Biochemist: This site on an HMA domain-containing protein from Bacillaceae sets a tryptophan and other greasy side chains among charged ones. How does a nanobody cover the first kind while satisfying the second?

The target is: METGVFFVKNMSNQQDADKVLNTLLDVWGIGRAEVHLENHQAVFTYDKRMASYQDFQYALIDRGYHAEPVEK

The starting nanobody is: EVQLVESGGGLVKPGGSLRLSCAASGFTFSSFALAWFRQAPGKEREFVSAISRSGRTQYADSVKGRFTISRDNAKNSLYLQMNSLRAEDTAVYYCAAEGWTLDDGREPVPIEYWGQGTLVTVSS

A model of the two together, with the target as the first chain:
């Protein structure tokens, strides 16, 4: 399992957090997902044999969310 | 009860095409992401393709451009169109469905269903 972390700056309320969570869960290969509204982060695990972090990023973008990988 | 039944497997020559079907019953089909996996003899089961509840597709690198996944929620059916088949595509192909329910506190709990498989043989 790999770990992904996105900063989602336009996630501003609980409805946004729910949509972000549901979007991440809709990508095959997803493991666990947590959405933290207070710091605009989505943290998740995934199986790299099935998905890349880009699959999750594009799914969020298609829903209208700006998902940026958290800097190293 | 819950059933996923694959069909459409068979013998085909290299470069040929097959279309696999997976008929689902016993659960709310439109609420699940769907996938195809395959297992060649002596190998571990590997991911082939998936389609989300919203219709977004995923493909393993080895099948991109050759295979097309689709779903028909009105017929509770998942499909895999396989073109330009190669000997290395020989495997038992499995249909899978994955859904989630939120337990207390927004923790996702996975639900998975699997079919029995259909054999695809690609041989000259």
């Amino acid at each position: 399992m790999e770990t992904g972390v996105f900063f989602v700056k336009n996630m501003s309320n609980q409805q946004d957090a729910d949509k972000v969570l549901n979007t991440l869960l809709d990508v095959w290969g997803i493991g666990r997902a947590e959405v933290h509204l207070e710091n605009h982060q989505a943290v998740f695990t995934y199986d790299k044999r099935m998905a890349s972090y880009q699959d999750f990023q594009y799914a969020l973008i298609d829903r209208g969310y700006h998902a940026e990988p958290v800097e190293k | 009860e819950v059933q996923l039944v694959e069909s459409g497997g068979g013998l085909v020559k290299p470069g040929g095409s097959l279309r696999l079907s997976c008929a689902a019953s016993g659960f709310t089909f439109s609420s699940f992401a769907l996938a195809w996996f395959r297992q060649a003899p002596g190998k571990e089961r590997e991911f082939v393709s998936a389609i989300s509840r919203s219709g977004r597709t995923q493909y393993a690198d080895s099948v991109k451009g050759r295979f097309t996944i689709s779903r028909d929620n009105a017929k509770n059916s998942l499909y895999l169109q396989m073109n330009s088949l190669r000997a290395e595509d020989t495997a038992v192909y499995y249909c899978a469905a994955e859904g989630w329910t939120l337990d207390d506190g927004r923790e996702p709990v996975p639900i998975e269903y699997w079919g029995q498989g259909t054999l695809v043989t690609v041989s000259s």

Structural biologist: It begins with framework and loop residues surrounding the target's Trp28, while CDR2 meets the target's Asp26 and Asp62. Numbering is sequential along each chain, with no antibody scheme. Structures and outcomes alike are computed rather than measured, reflecting how a prediction model rates each variant's interface.

Biochemist: The starting design is our reference. Its Arg56, in CDR2, touches the target's Ala59 and forms a salt bridge with Asp62. What does asparagine in place of Arg56 do?

Structural biologist: Predicted binding is weaker, and the model cannot place the variant reliably. Short, neutral asparagine probably cannot replace the charge pairing.

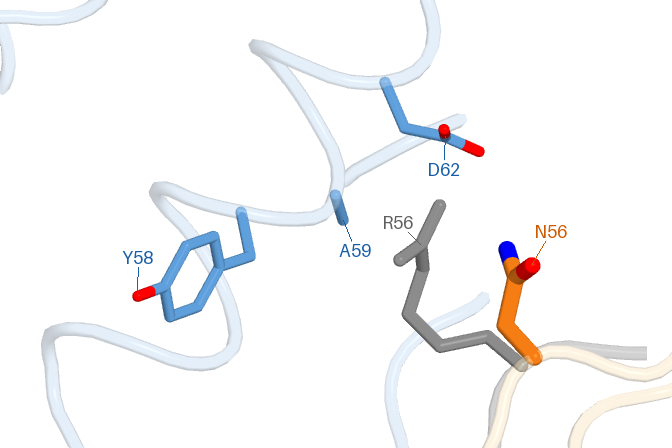
Asparagine (orange, new) in place of Arg56 (gray, old), with target Tyr58, Ala59 and Asp62 in blue. Here and below, any dashes link polar atoms that lie close in one sampled model; only those that persist from model to model count as bonds in the text.

Biochemist: And valine in place of Ala35, a CDR1 residue lying against the target's Trp28?

Structural biologist: That is predicted to be damaging. No dependable pose emerges, perhaps because the branched side chain crowds the indole ring.

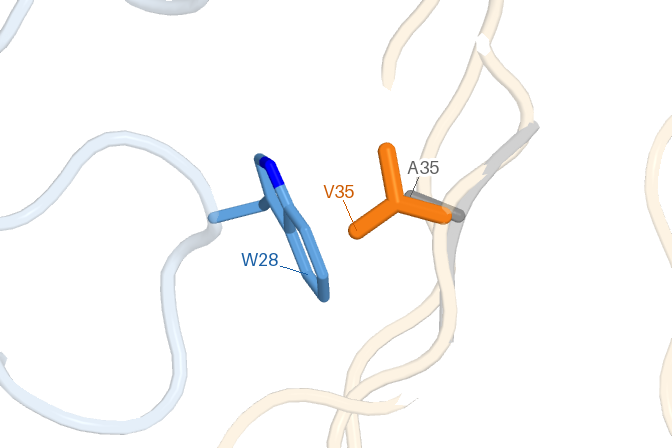
Valine in place of Ala35, overlaid on the earlier pose beside target Trp28.

Biochemist: Ser52 in CDR2 hydrogen-bonds to the target's Asp26. What about tyrosine in its place?

Structural biologist: The variant is less likely to bind, by the model, and its placement is uncertain. Tyrosine keeps a hydroxyl but presumably holds it too far out.

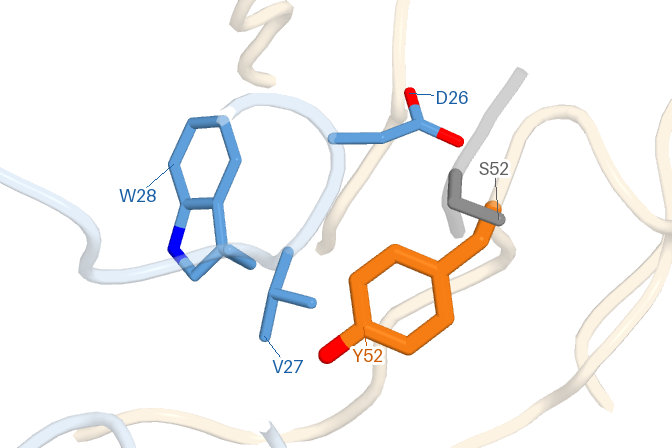
Tyrosine in place of Ser52, with target Asp26, Val27 and Trp28.

Biochemist: Take isoleucine in place of Pro108, which rests on the target's Leu25 from CDR3.

Structural biologist: Predicted binding weakens, leaving no trustworthy contacts to read. Both residues are nonpolar, so proline's hold on the loop's shape may be what counts.

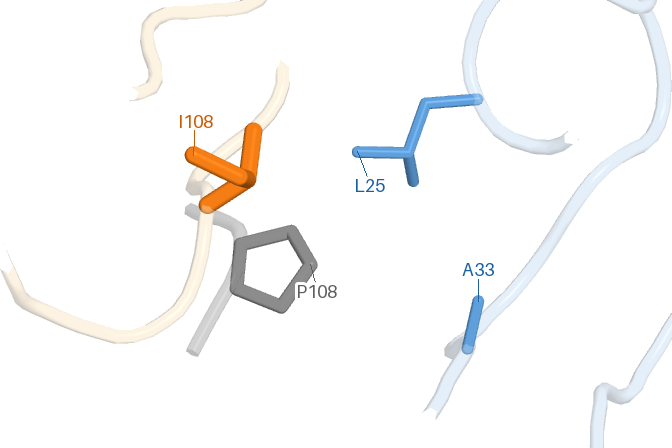
Isoleucine in place of Pro108, with target Leu25 and Ala33.

Biochemist: Back beside the target's Trp28, how does isoleucine in place of Ala35 fare?

Structural biologist: It is predicted to be damaging, with no settled pose. Larger than valine, it probably meets the same shortage of room.

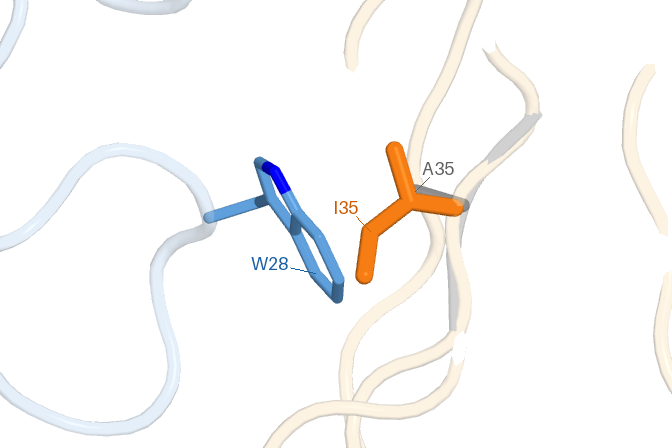
Isoleucine in place of Ala35, overlaid on the earlier pose beside target Trp28.

Biochemist: Glu98 in CDR3 also leans on that tryptophan. What about tyrosine in its place?

Structural biologist: Binding becomes less likely, by the model, and the arrangement is unclear. A rigid ring may fit poorly where a flexible chain lies.

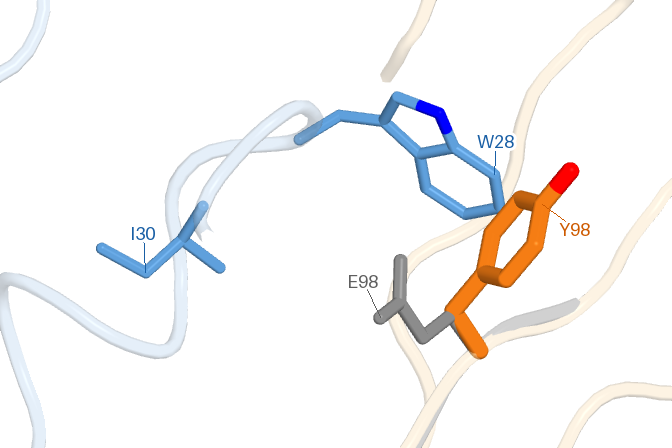
Tyrosine in place of Glu98, overlaid on the earlier pose with target Trp28 and Ile30.

Biochemist: And phenylalanine in place of Ala35, facing the same indole?

Structural biologist: Predicted binding is again weaker, without a reliable pose. Aromatic rings can stack, but this spot seems too cramped for that.

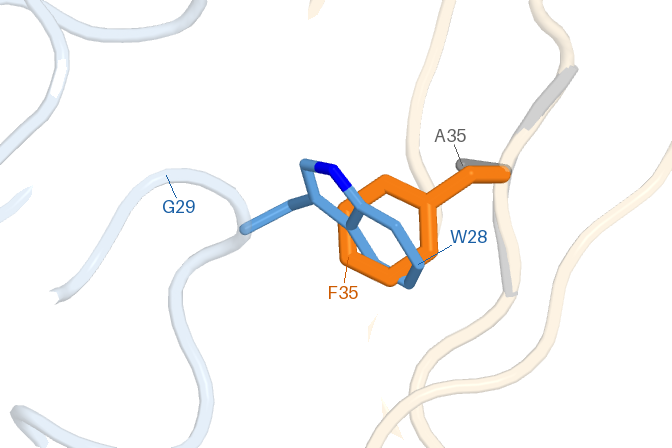
Phenylalanine in place of Ala35, overlaid on the earlier pose with target Trp28 and Gly29.

Biochemist: The binder's Ala50, in CDR2, touches the target's Trp28 too. What does methionine in its place do?

Structural biologist: The mutation is predicted to be damaging, so the starting design remains the reference. The pose is uncertain, but methionine may occupy space the tryptophan needs.

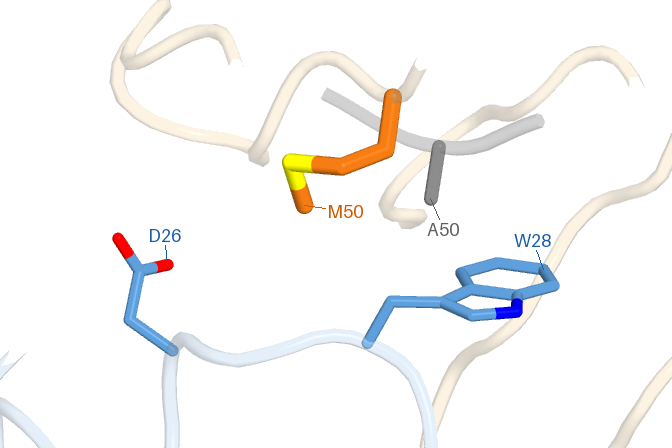
Methionine in place of the binder's Ala50, with target Asp26 and Trp28.

Biochemist: Pro110 in CDR3 makes no consistent contact with the target. What about phenylalanine in its place?

Structural biologist: Predicted binding is much stronger, and this becomes the reference. Phe110 lies against the target's Ile30, probably extending the hydrophobic interface where there is room for a ring.

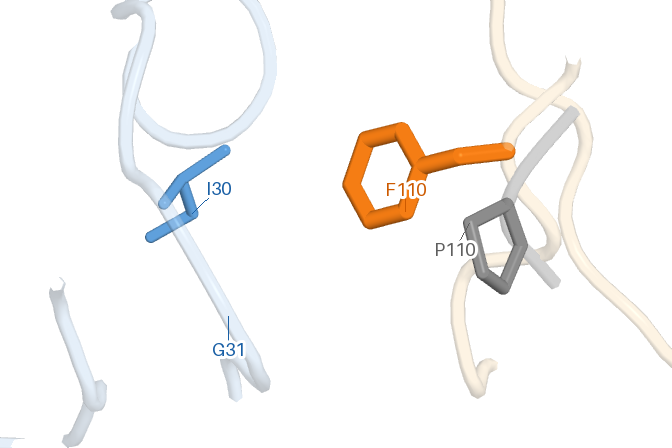
Phenylalanine in place of Pro110, with target Ile30 and Gly31.

Biochemist: From there, what of asparagine in place of Glu98, which contacts the target's Trp28?

Structural biologist: It is predicted to be damaging and is dropped. Asn98 still touches Trp28, but the binder's Arg106 and Glu107 lose their salt bridges to the target's Asp18 and Arg32, and Pro108 leaves the target's Leu25. Position 98 may therefore help position the rest of CDR3.

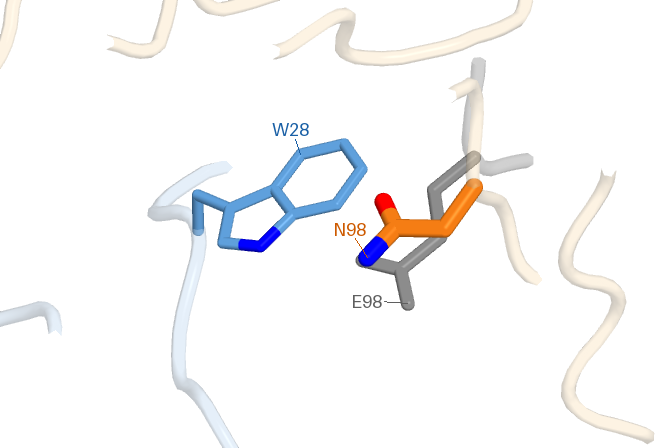
Asparagine in place of Glu98, with target Trp28.

Biochemist: In the reference, CDR3's Trp100 covers the target's Asn22 and Leu25. How does phenylalanine in its place compare?

Structural biologist: This step is predicted to be advantageous and is carried forward. Phe100 keeps the Leu25 contact, and the binder's Arg53 gains a hydrogen bond to the backbone of Asn22. The smaller ring may let its neighbors settle closer.

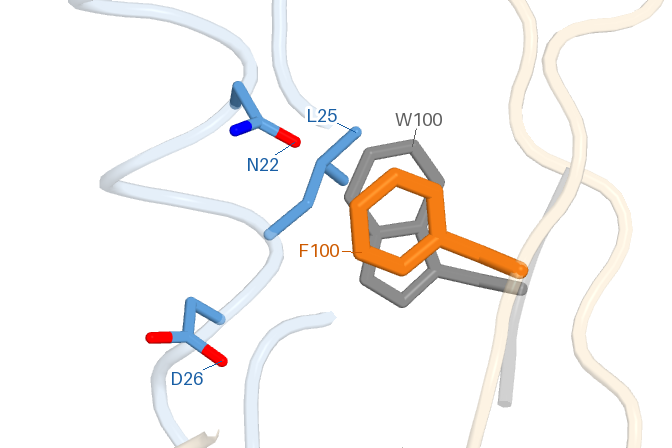
Phenylalanine in place of Trp100, with target Asn22, Leu25 and Asp26.

Biochemist: Now threonine in place of Arg53, with proline in place of Glu107. Arg53, in CDR2, hydrogen-bonds to the target's Asn22 and Asp26 and pairs with the latter's charge. Glu107, in CDR3, only grazes the target's Arg32 here.

Structural biologist: The variant is far less likely to bind, by the model, and neither mutation is kept. No convincing pose appears. Proline might distort CDR3, but this step cannot separate the two effects.

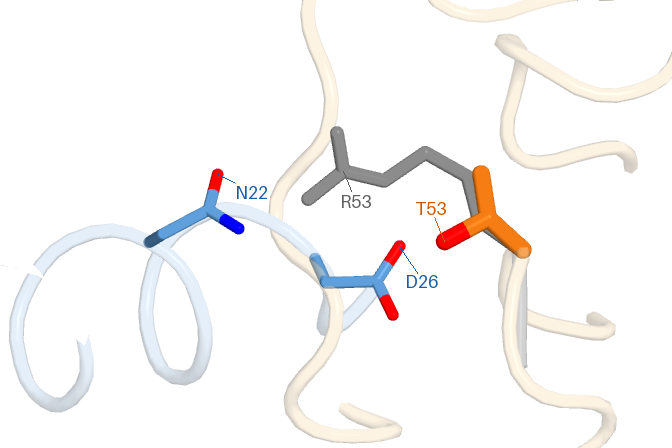
Threonine in place of Arg53, overlaid on the earlier pose with target Asn22 and Asp26.

Biochemist: What about phenylalanine in place of the binder's Ala33, with glutamate in place of Ala35? Both CDR1 alanines touch the target's Trp28.

Structural biologist: Together they are predicted to be severely damaging, and the binder has no clear placement. Added bulk, a buried charge or both could be responsible.

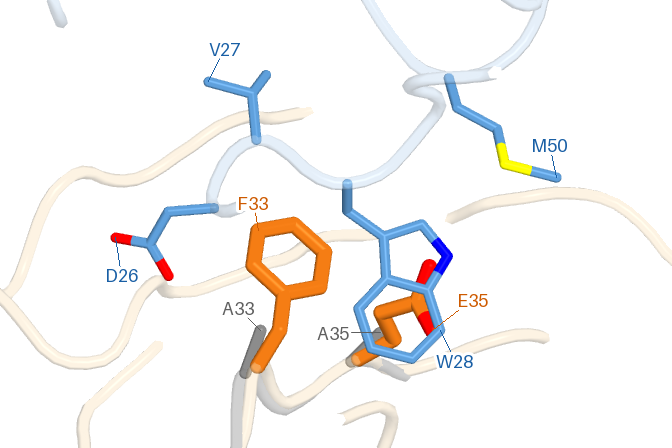
Phenylalanine and glutamate in place of the binder's Ala33 and Ala35, overlaid on the earlier pose with target Asp26, Val27, Trp28 and Met50.

Biochemist: And glycine in place of Ala35, removing the methyl group that meets the tryptophan?

Structural biologist: Predicted binding is far weaker, so alanine stays. Gly35 scarcely reaches the target's Trp28, and the pose shifts. The binder's Ile111 now meets that ring, while Arg53 loses its hydrogen bond to the target's Asn22 backbone, plus its backbone bond and packing with Asp26. Since larger residues also fare worse, a methyl seems to be the size that seats the indole.

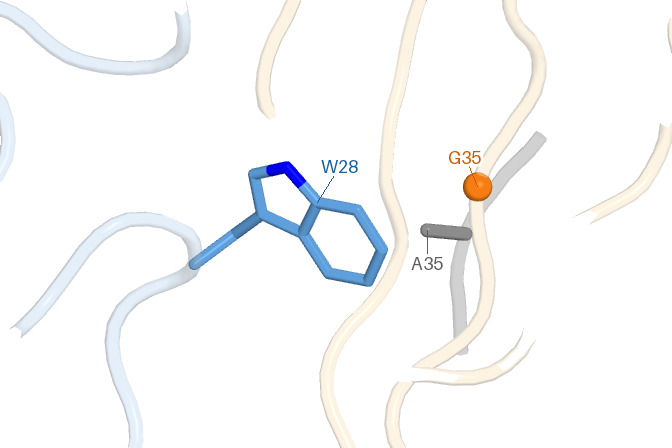
Glycine in place of Ala35, with target Trp28.

Biochemist: Consider threonine in place of Arg53, now with arginine in place of Glu98. Arg53 engages the target's Asn22 and Asp26, and Glu98 its Trp28.

Structural biologist: This pair is more likely to bind, by the model, and becomes the reference. Thr53 hydrogen-bonds to Asp26 through both backbone and side chain. Arg98 lies along Trp28 and hydrogen-bonds to the backbone of the target's Ile30. Elsewhere, the binder's Arg56 gains packing against the target's Asp62, while Ser52 loses its bond to Asp26. Arginine may offer a flexible reach that asparagine and tyrosine lack, but neither mutation can be credited alone.

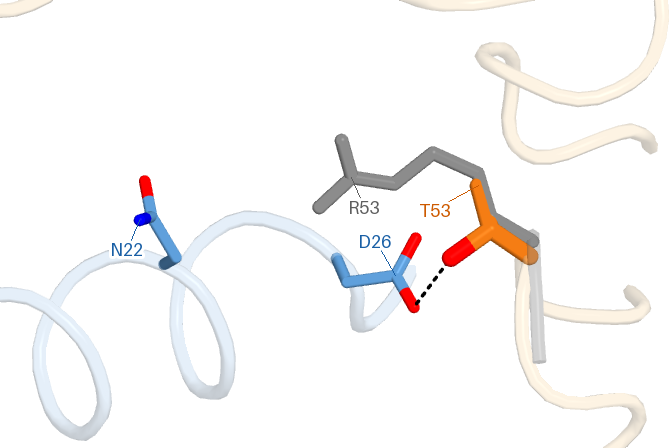
Threonine in place of Arg53, with target Asn22 and Asp26.

Biochemist: In this reference, Glu107 forms a salt bridge with the target's Arg32. What does tyrosine in its place do?

Structural biologist: It is predicted to be tolerated, with essentially no change, and the reference stands. Tyr107 makes no lasting target contact, suggesting that the salt bridge contributes little.

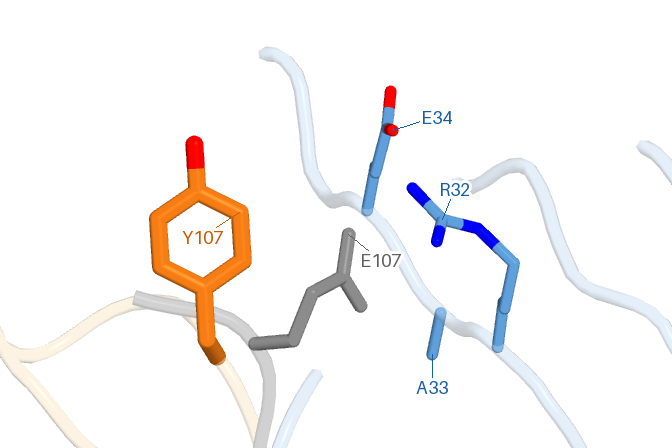
Tyrosine in place of Glu107, with target Arg32, Ala33 and Glu34.

Biochemist: Which design comes out best overall?

Structural biologist: The one carrying Thr53, Arg98, Phe100 and Phe110. Its predicted binding is far stronger than the starting design's, and its interface is modelled with confidence.

Its sequence is: EVQLVESGGGLVKPGGSLRLSCAASGFTFSSFALAWFRQAPGKEREFVSAISTSGRTQYADSVKGRFTISRDNAKNSLYLQMNSLRAEDTAVYYCAARGFTLDDGREPVFIEYWGQGTLVTVSS

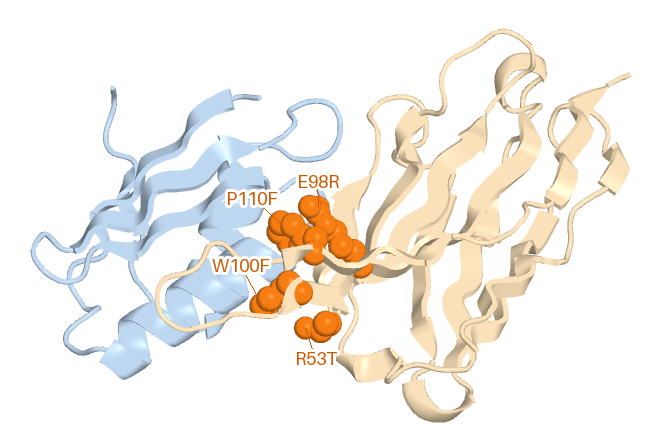
The final complex, with the target pale blue, the binder pale orange and side chains that differ from the start as orange spheres.

Biochemist: So what does this target want from a binder?

Structural biologist: The predictions favor a snug pocket for the target's Trp28, lined by the binder's small Ala33, Ala35, Ala50 and Ala96, with Phe37, Phe47 and Gln58 completing it. They favor Phe100, Pro108 and Phe110 over the target's hydrophobic Leu25 and Ile30. For polar contacts, they favor a positive Arg56 opposite the target's Asp62 and, as a pair, Thr53's hydroxyl at the target's Asp26 with a long Arg98 reaching its Ile30 backbone.

They disfavor enlarging or shrinking the binder's Ala35, adding bulk at 50 or 52, and placing asparagine at 56, asparagine or tyrosine at 98, or isoleucine at 108. Added hydrophobic bulk is favored beside the target's Ile30, while the tryptophan's pocket is best left with room for the tryptophan.